Designing a nanobody against a DUF1934 protein

This site poses a mixed chemical problem. Its β-strands carry aliphatic and aromatic side chains interspersed with polar ones, and the neighbouring loops carry carboxylates. A binder has to cover nonpolar surface while compensating any charge it takes out of water. The target is a DUF1934 domain-containing protein from Lactobacillales, and the binder is a nanobody. All structures and binding outcomes here were predicted computationally, not measured.

Target sequence: MKLTIETVLSQGGETMKQRMLADATRLRKDSGFVLSYVEEETNTRVKIEVNTTEATPQVTLHRQGDVRSQMDFHHTKATKGIYELGAGRQMHFEIRTKQVHLEETEEMVLLVLEYQLFQQKQLITSSLVTFQLQIKENV

Starting nanobody: QVQLVESGGGLVQAEGSLRLSCLVSGDVVEPLIQGWYRQAPGKQREFVARIVASGKKHYADSVRGRFTISKDNSKKTLYLQMGSLQPEDTAVYYCRLLSLRDYWGQGTQVTVSS

Computed backbone of the complex, before any changes:
Amino acid sequence: MKLTIETVLSQGGETMKQRMLADATRLRKDSGFVLSYVEEETNTRVKIEVNTTEATPQVTLHRQGDVRSQMDFHHTKATKGIYELGAGRQMHFEIRTKQVHLEETEEMVLLVLEYQLFQQKQLITSSLVTFQLQIKENV
Amino acid sequence: QVQLVESGGGLVQAEGSLRLSCLVSGDVVEPLIQGWYRQAPGKQREFVARIVASGKKHYADSVRGRFTISKDNSKKTLYLQMGSLQPEDTAVYYCRLLSLRDYWGQGTQVTVSS
């Protein structure tokens, strides 16, 4: 399945936009689904766990490869992110999620994450990330 | 403010060598990835080489065996040693540093003449 990932990232008053295409799989679960794909630039497998048991989804993003991290997203609670730095060291940051939006049809999945990263109570980045999975090709 | 400044580009004959440097100025929180990318006119930017947090090095197939990435943390400098250069290596070379923020340099031109 074709996954399009669009990121709008703001840092230091500057905005950067990026678009990435990936081949993805979706695994359905009783509690929601998992999207899996590879970030080729970093040789990193990404898993996006989407829990749909509540009205607003909860999302966990796992990276395993050259980048190793976990990011949790919750619309009402500040959450934590962790990057592994080698030799057992970790970098921690706080995630404040402004939006989690999920739309599912027979033809596509749209997941929107809008969030901010903080370290030592300082804003580091603001991000709007859109994941669009095409389930069926339009004819 | 964090800045990445590339240097060491220029004009070189085929089979020649160049060493690119990327000086990191400012305070950067624990880099996850430090690497080099390149872009020829009218083409997409492509990966060349990277060092990841564990210290592992990775290379694009097109440069493996010819290019060597290294870093000197005391000088806050990332290097790309380029050997056996070919006209196809002609591009603007960019350094990248990924931490919680993604930093890119402005690029340095490498031109390989036959």

Residues are numbered sequentially along each chain, not by an antibody scheme. Every mutation is in the binder, and each design was made from and compared with the current lead, initially the starting nanobody.

1. L100Y/R101S, in CDR3, was predicted to weaken binding. L100 had packed against the target's Y83, M91, F93 and I124, and R101 against its Q11 and T125. The variant could not be placed reliably, so its contacts were unknown. Tyrosine may have been too bulky or polar for that patch, or serine too short. The lead was unchanged.

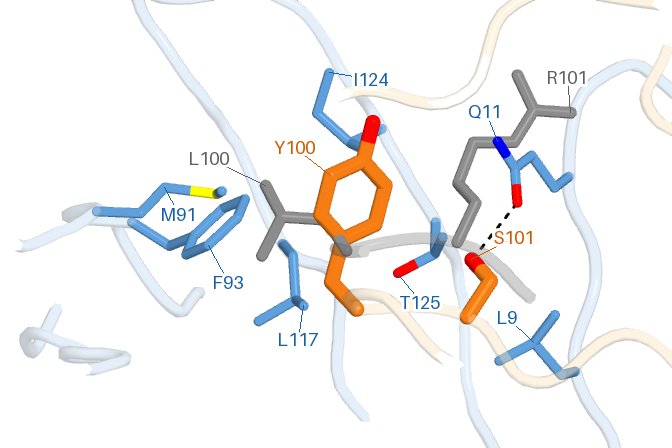
L100Y/R101S near target residues Q11, M91, F93 and I124, with old side chains in gray, new ones in orange and target residues in blue. Dashes in these pictures mark polar contacts in a single prediction; the text goes by what most predictions agree on, which may be fewer bonds.

2. With L32F/R50G/A53P, predicted binding weakened, and no dependable pose emerged. In the lead, L32 of CDR1 rested on the target's Y83 and A53 of CDR2 on its L85. R50, also in CDR2, formed a salt bridge with target D66 and a hydrogen bond to the backbone of target E41. Glycine can do neither job of that side chain, a plausible cost, although the other mutations could have contributed.

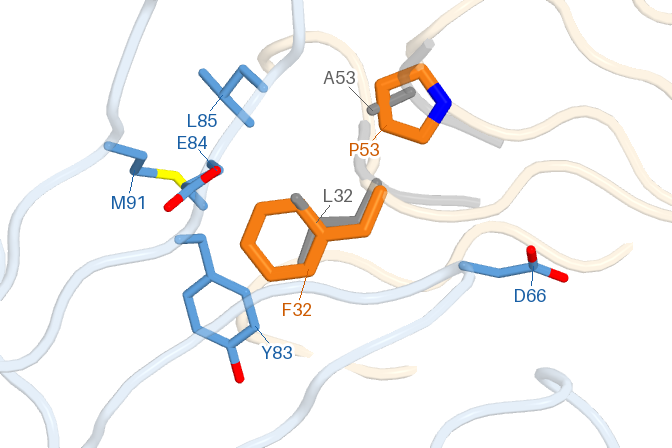
L32F/A53P near target residues D66, Y83 and L85, with the variant overlaid on the earlier pose.

3. I33R/R101F/D102N was also expected to weaken binding. I33 in CDR1 had lain against the target's T42 and V67, R101 had met its Q11 and T125, and D102 in CDR3 had only grazed its M16. A long, charged arginine might have fitted poorly in place of isoleucine, but with the pose uncertain, the cause stayed open.

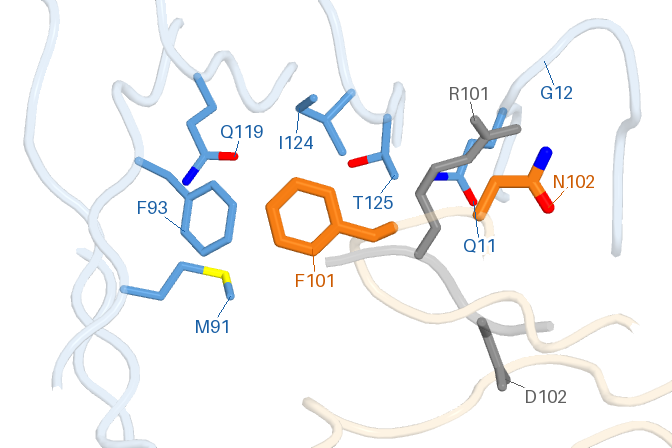
R101F/D102N near target residues Q11, I124 and T125.

4. V52T/K56R/R101M was predicted to strengthen binding and became the current lead. In CDR2, T52 packed on the target's D66 as valine had, and R56 brushed that residue where lysine had made no lasting contact. M101 kept the contact with target Q11, left T125 and reached L9, E14 and M16. Binder I33 also traded target T42 for D66. A flexible, uncharged methionine can lie along strand side chains without burying a charge, which may explain the gain, though the mutations were not separated.

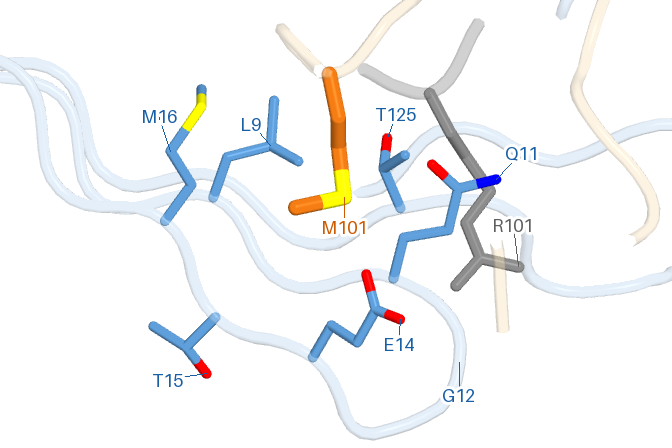
R101M among target residues L9, Q11, E14 and M16.

5. A53V/R96Q weakened predicted binding greatly and left no trustworthy pose. R96 in CDR3 had formed a salt bridge with the target's E41, which neutral glutamine cannot reproduce. A branched valine may also have crowded the spot where A53 met target L85.

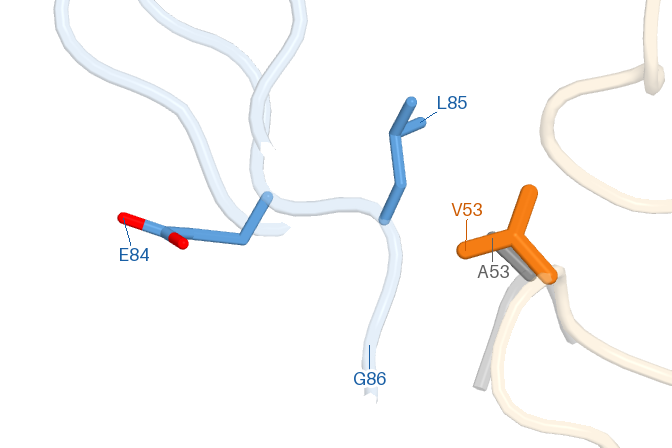
A53V near target residues E84, L85 and G86, with the variant superposed on the earlier pose.

6. For L32N/A53D the prediction was weaker binding. L32 and A53 had covered the target's Y83 and L85, and the variant's position was unresolved. An amide and a carboxylate would be costly to strip of water against such nonpolar partners, a reasonable explanation for the pair.

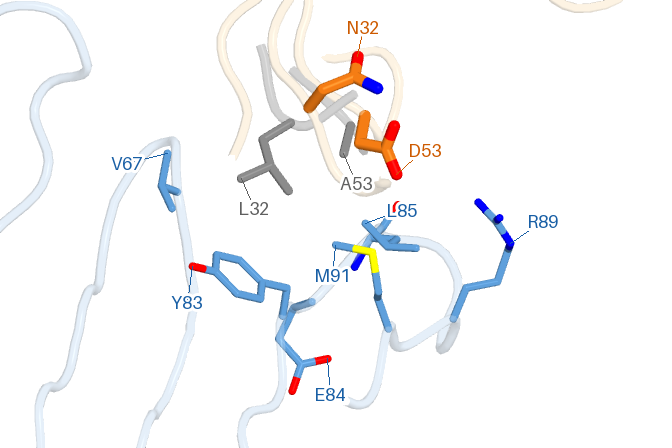
L32N/A53D near target residues Y83 and L85, with the variant overlaid on the earlier pose.

7. E30I/S54A was predicted to strengthen binding and was carried forward. E30 in CDR1 had packed on the target's L85 and M91 and paired with its R89. Isoleucine gave up the salt bridge and settled against target Y83, M91 and F93. Binder V29 moved from target M91 to I124, and binder M101 picked up target T15. Position 54 in CDR2 stayed peripheral, skimming target L85 and G86. Nonpolar packing at position 30 was probably worth more than the ion pair, although S54A may have shared in the gain.

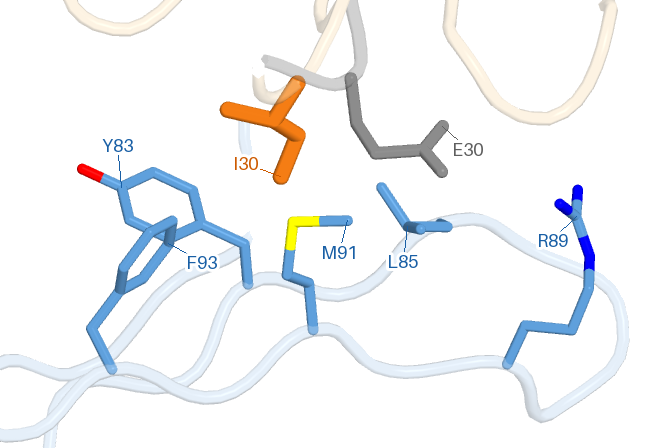
E30I among target residues Y83, L85, R89, M91 and F93.

8. A large weakening of binding was predicted for V29P/A54M. V29 in CDR1 had contacted the target's F93 and I124, whereas proline kept only I124. M54 now packed on target G86, but binder M101 lost target T15. Proline may have constrained the loop unfavourably as well as uncovering the aromatic ring, though methionine could also have been at fault.

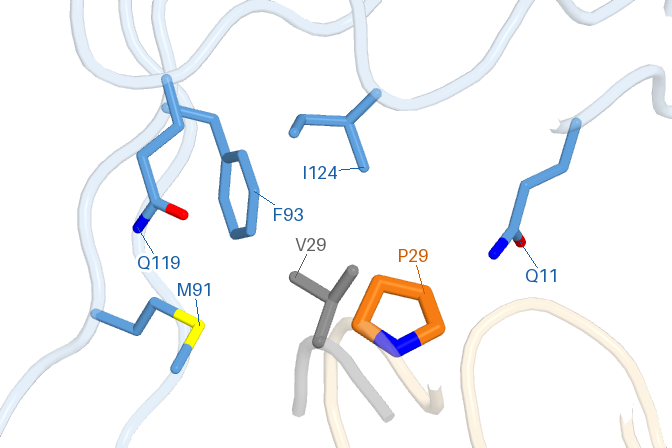
V29P near target residues M91, F93 and I124.

9. D27P/R96L/Y103V was predicted to weaken binding sharply, and its placement was unreliable. D27 in CDR1 had been in marginal contact with the target's Q11, and Y103 in CDR3 with its Q11 and E14. Leucine at 96 removed the charge that paired with target E41, the most evident loss, but the other mutations could have disturbed the loops.

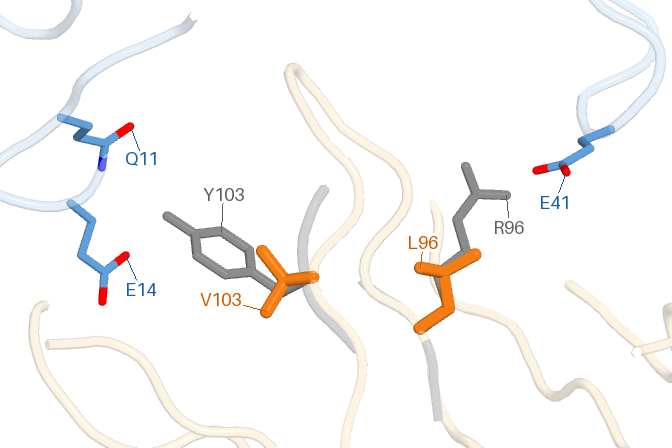
R96L/Y103V near target residues Q11, E14 and E41, with the variant superposed on the earlier pose.

10. P31V, in CDR1, was predicted to strengthen binding greatly, and this design took over as the current lead. Proline had made no persistent target contact, and valine only just reached the target's L85. So small a contact does not explain the effect. Removing the proline ring frees the backbone and restores an amide hydrogen, which perhaps helped the loop present its neighbouring hydrophobic side chains.

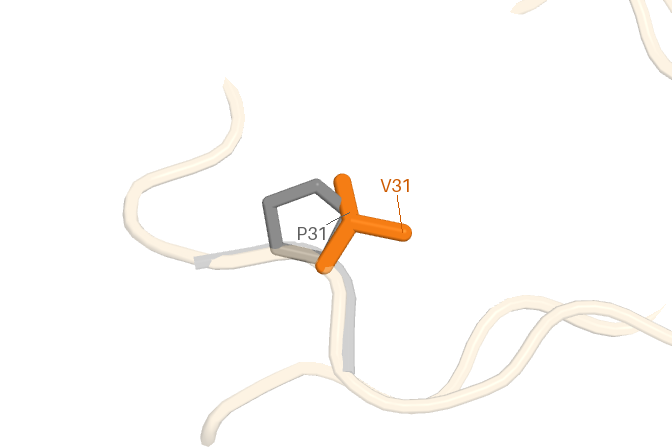
P31V, with no target residue near enough to be drawn.

11. Under R96N/M101V, predicted binding weakened markedly. The nanobody adopted a different pose, in which N96 had no stable partner and the salt bridge to target E41 was gone. V101 met the target's T7 instead of the stretch of L9, Q11, E14, T15 and M16 that methionine had covered. Lost charge and lost reach could both have mattered.

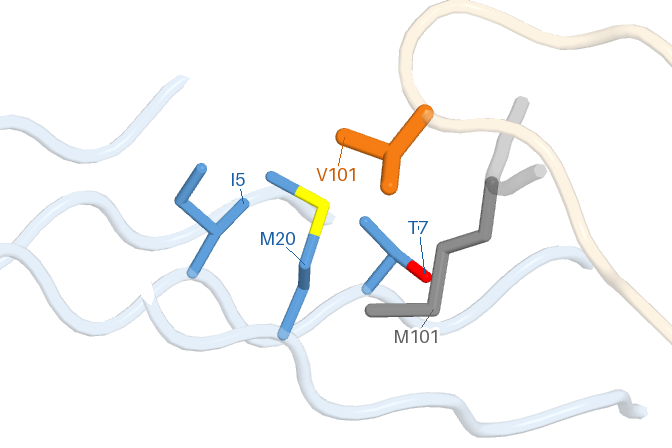
M101V near target residues I5, T7 and M20, with the old binder overlaid on the new pose.

12. I30V left predicted binding essentially unchanged. In the current lead, I30 lay on the target's Y83, L85 and M91, and valine retained L85 and M91. The reach to the tyrosine therefore seemed dispensable. The lead kept its isoleucine.

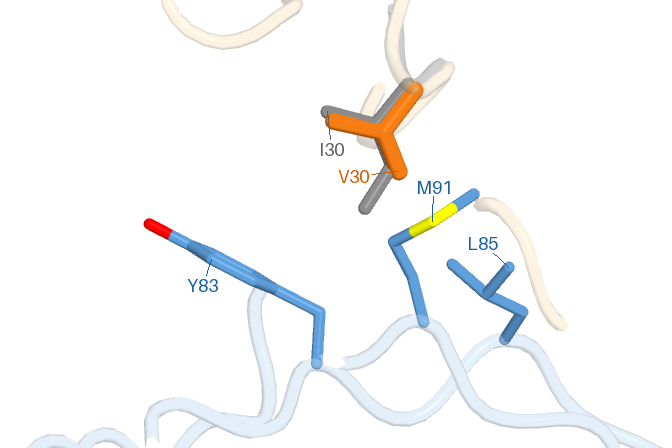
I30V beside target residues Y83, L85 and M91.

13. I30V/M101A was predicted to weaken binding. V30 made the same contacts as in the previous design, while A101 kept the target's L9 and M16 but lost Q11, E14 and T15. Since I30V alone had been neutral, the loss pointed to M101A, presumably because a methyl group cannot span the surface that methionine covered.

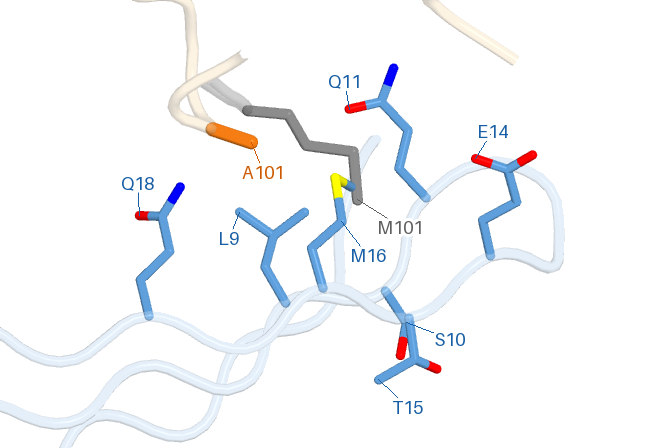
M101A near target residues L9, Q11, E14, T15 and M16.

14. L100R weakened predicted binding substantially. Leucine had been seated against the target's Y83, F93, L117 and T125. Arginine packed on target L9 and L117 and hydrogen-bonded to Y83 and S127, and the pose shifted. Binder V29, I30 and L32 lost target I124, L85 and Y83 respectively, while V29, L32 and I33 gained target M91, T42 and E41. The new interactions apparently could not repay the cost of putting a charge in a largely nonpolar patch and displacing CDR1.

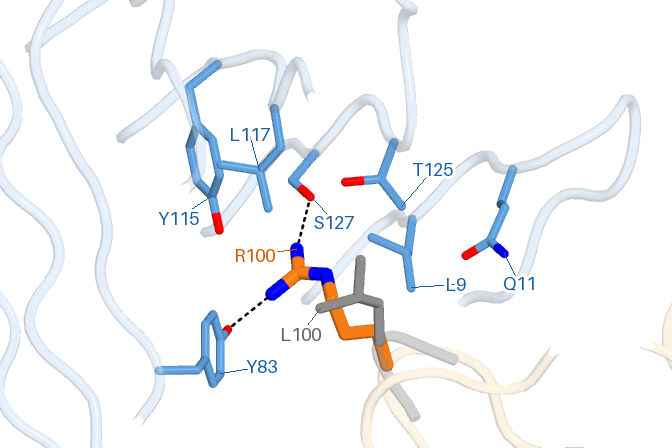
L100R among target residues L9, Y83, L117 and S127.

15. R50F was predicted to weaken binding severely. Arginine had tied together the target's loops, bonding to the E41 backbone, packing on T42 and pairing with D66. Phenylalanine, with neither charge nor a side-chain hydrogen-bond donor, ended up on target L85 in a different pose. This suggested that R50 helped set the nanobody's orientation.

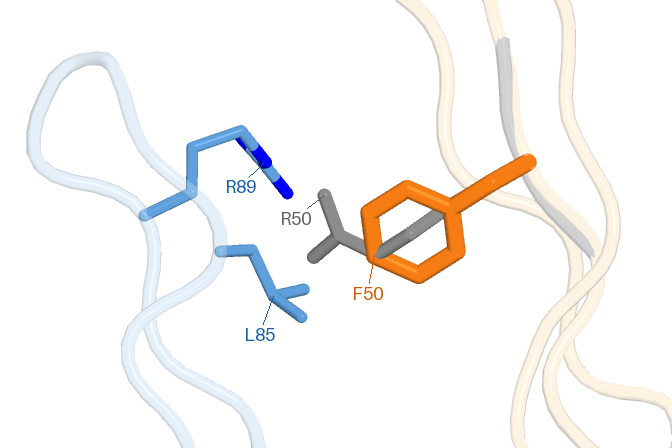
R50F near target residues L85 and R89, with the old binder superposed on the new pose.

Design 10 was the best overall, carrying E30I/P31V/V52T/S54A/K56R/R101M. It was predicted to bind far more strongly than the starting nanobody, and its interface was modelled with confidence.

Final nanobody: QVQLVESGGGLVQAEGSLRLSCLVSGDVVIVLIQGWYRQAPGKQREFVARITAAGRKHYADSVRGRFTISKDNSKKTLYLQMGSLQPEDTAVYYCRLLSLMDYWGQGTQVTVSS

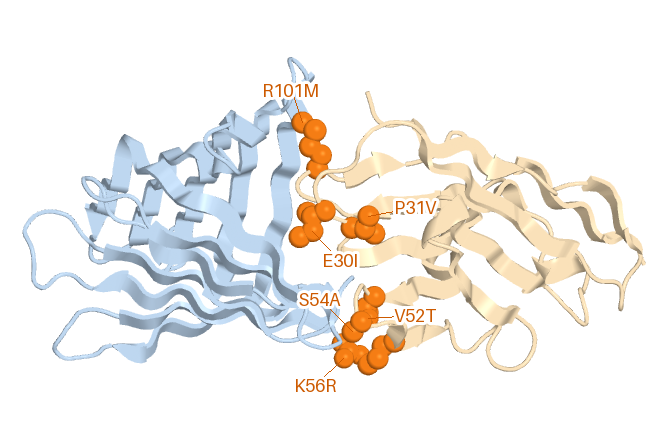
The whole final complex, with the target in pale blue, the binder in pale orange and side chains that differ from the start as orange spheres.

The predictions favour a binder that treats the target's loops and strands differently. At the acidic loops they favour arginine at binder positions 50 and 96, paired with target D66 and E41, with binder T52 and H58 also meeting D66 and I33 covering T42 and V67. Every design that replaced either arginine fared worse, although only R50 was changed alone.

On the strands they favour aliphatic side chains: V29, isoleucine or valine at 30, L32, A53 and L100, against the target patch around Y83, L85, M91, F93, L117 and I124. Position 101 appears to need a long, flexible, uncharged residue such as methionine, reaching from target L9 to M16, and position 31 did much better with valine than proline. The predictions argue against arginine at 100 and short side chains at 101, and, less directly, against polar residues at 32 and 53 or proline at 29.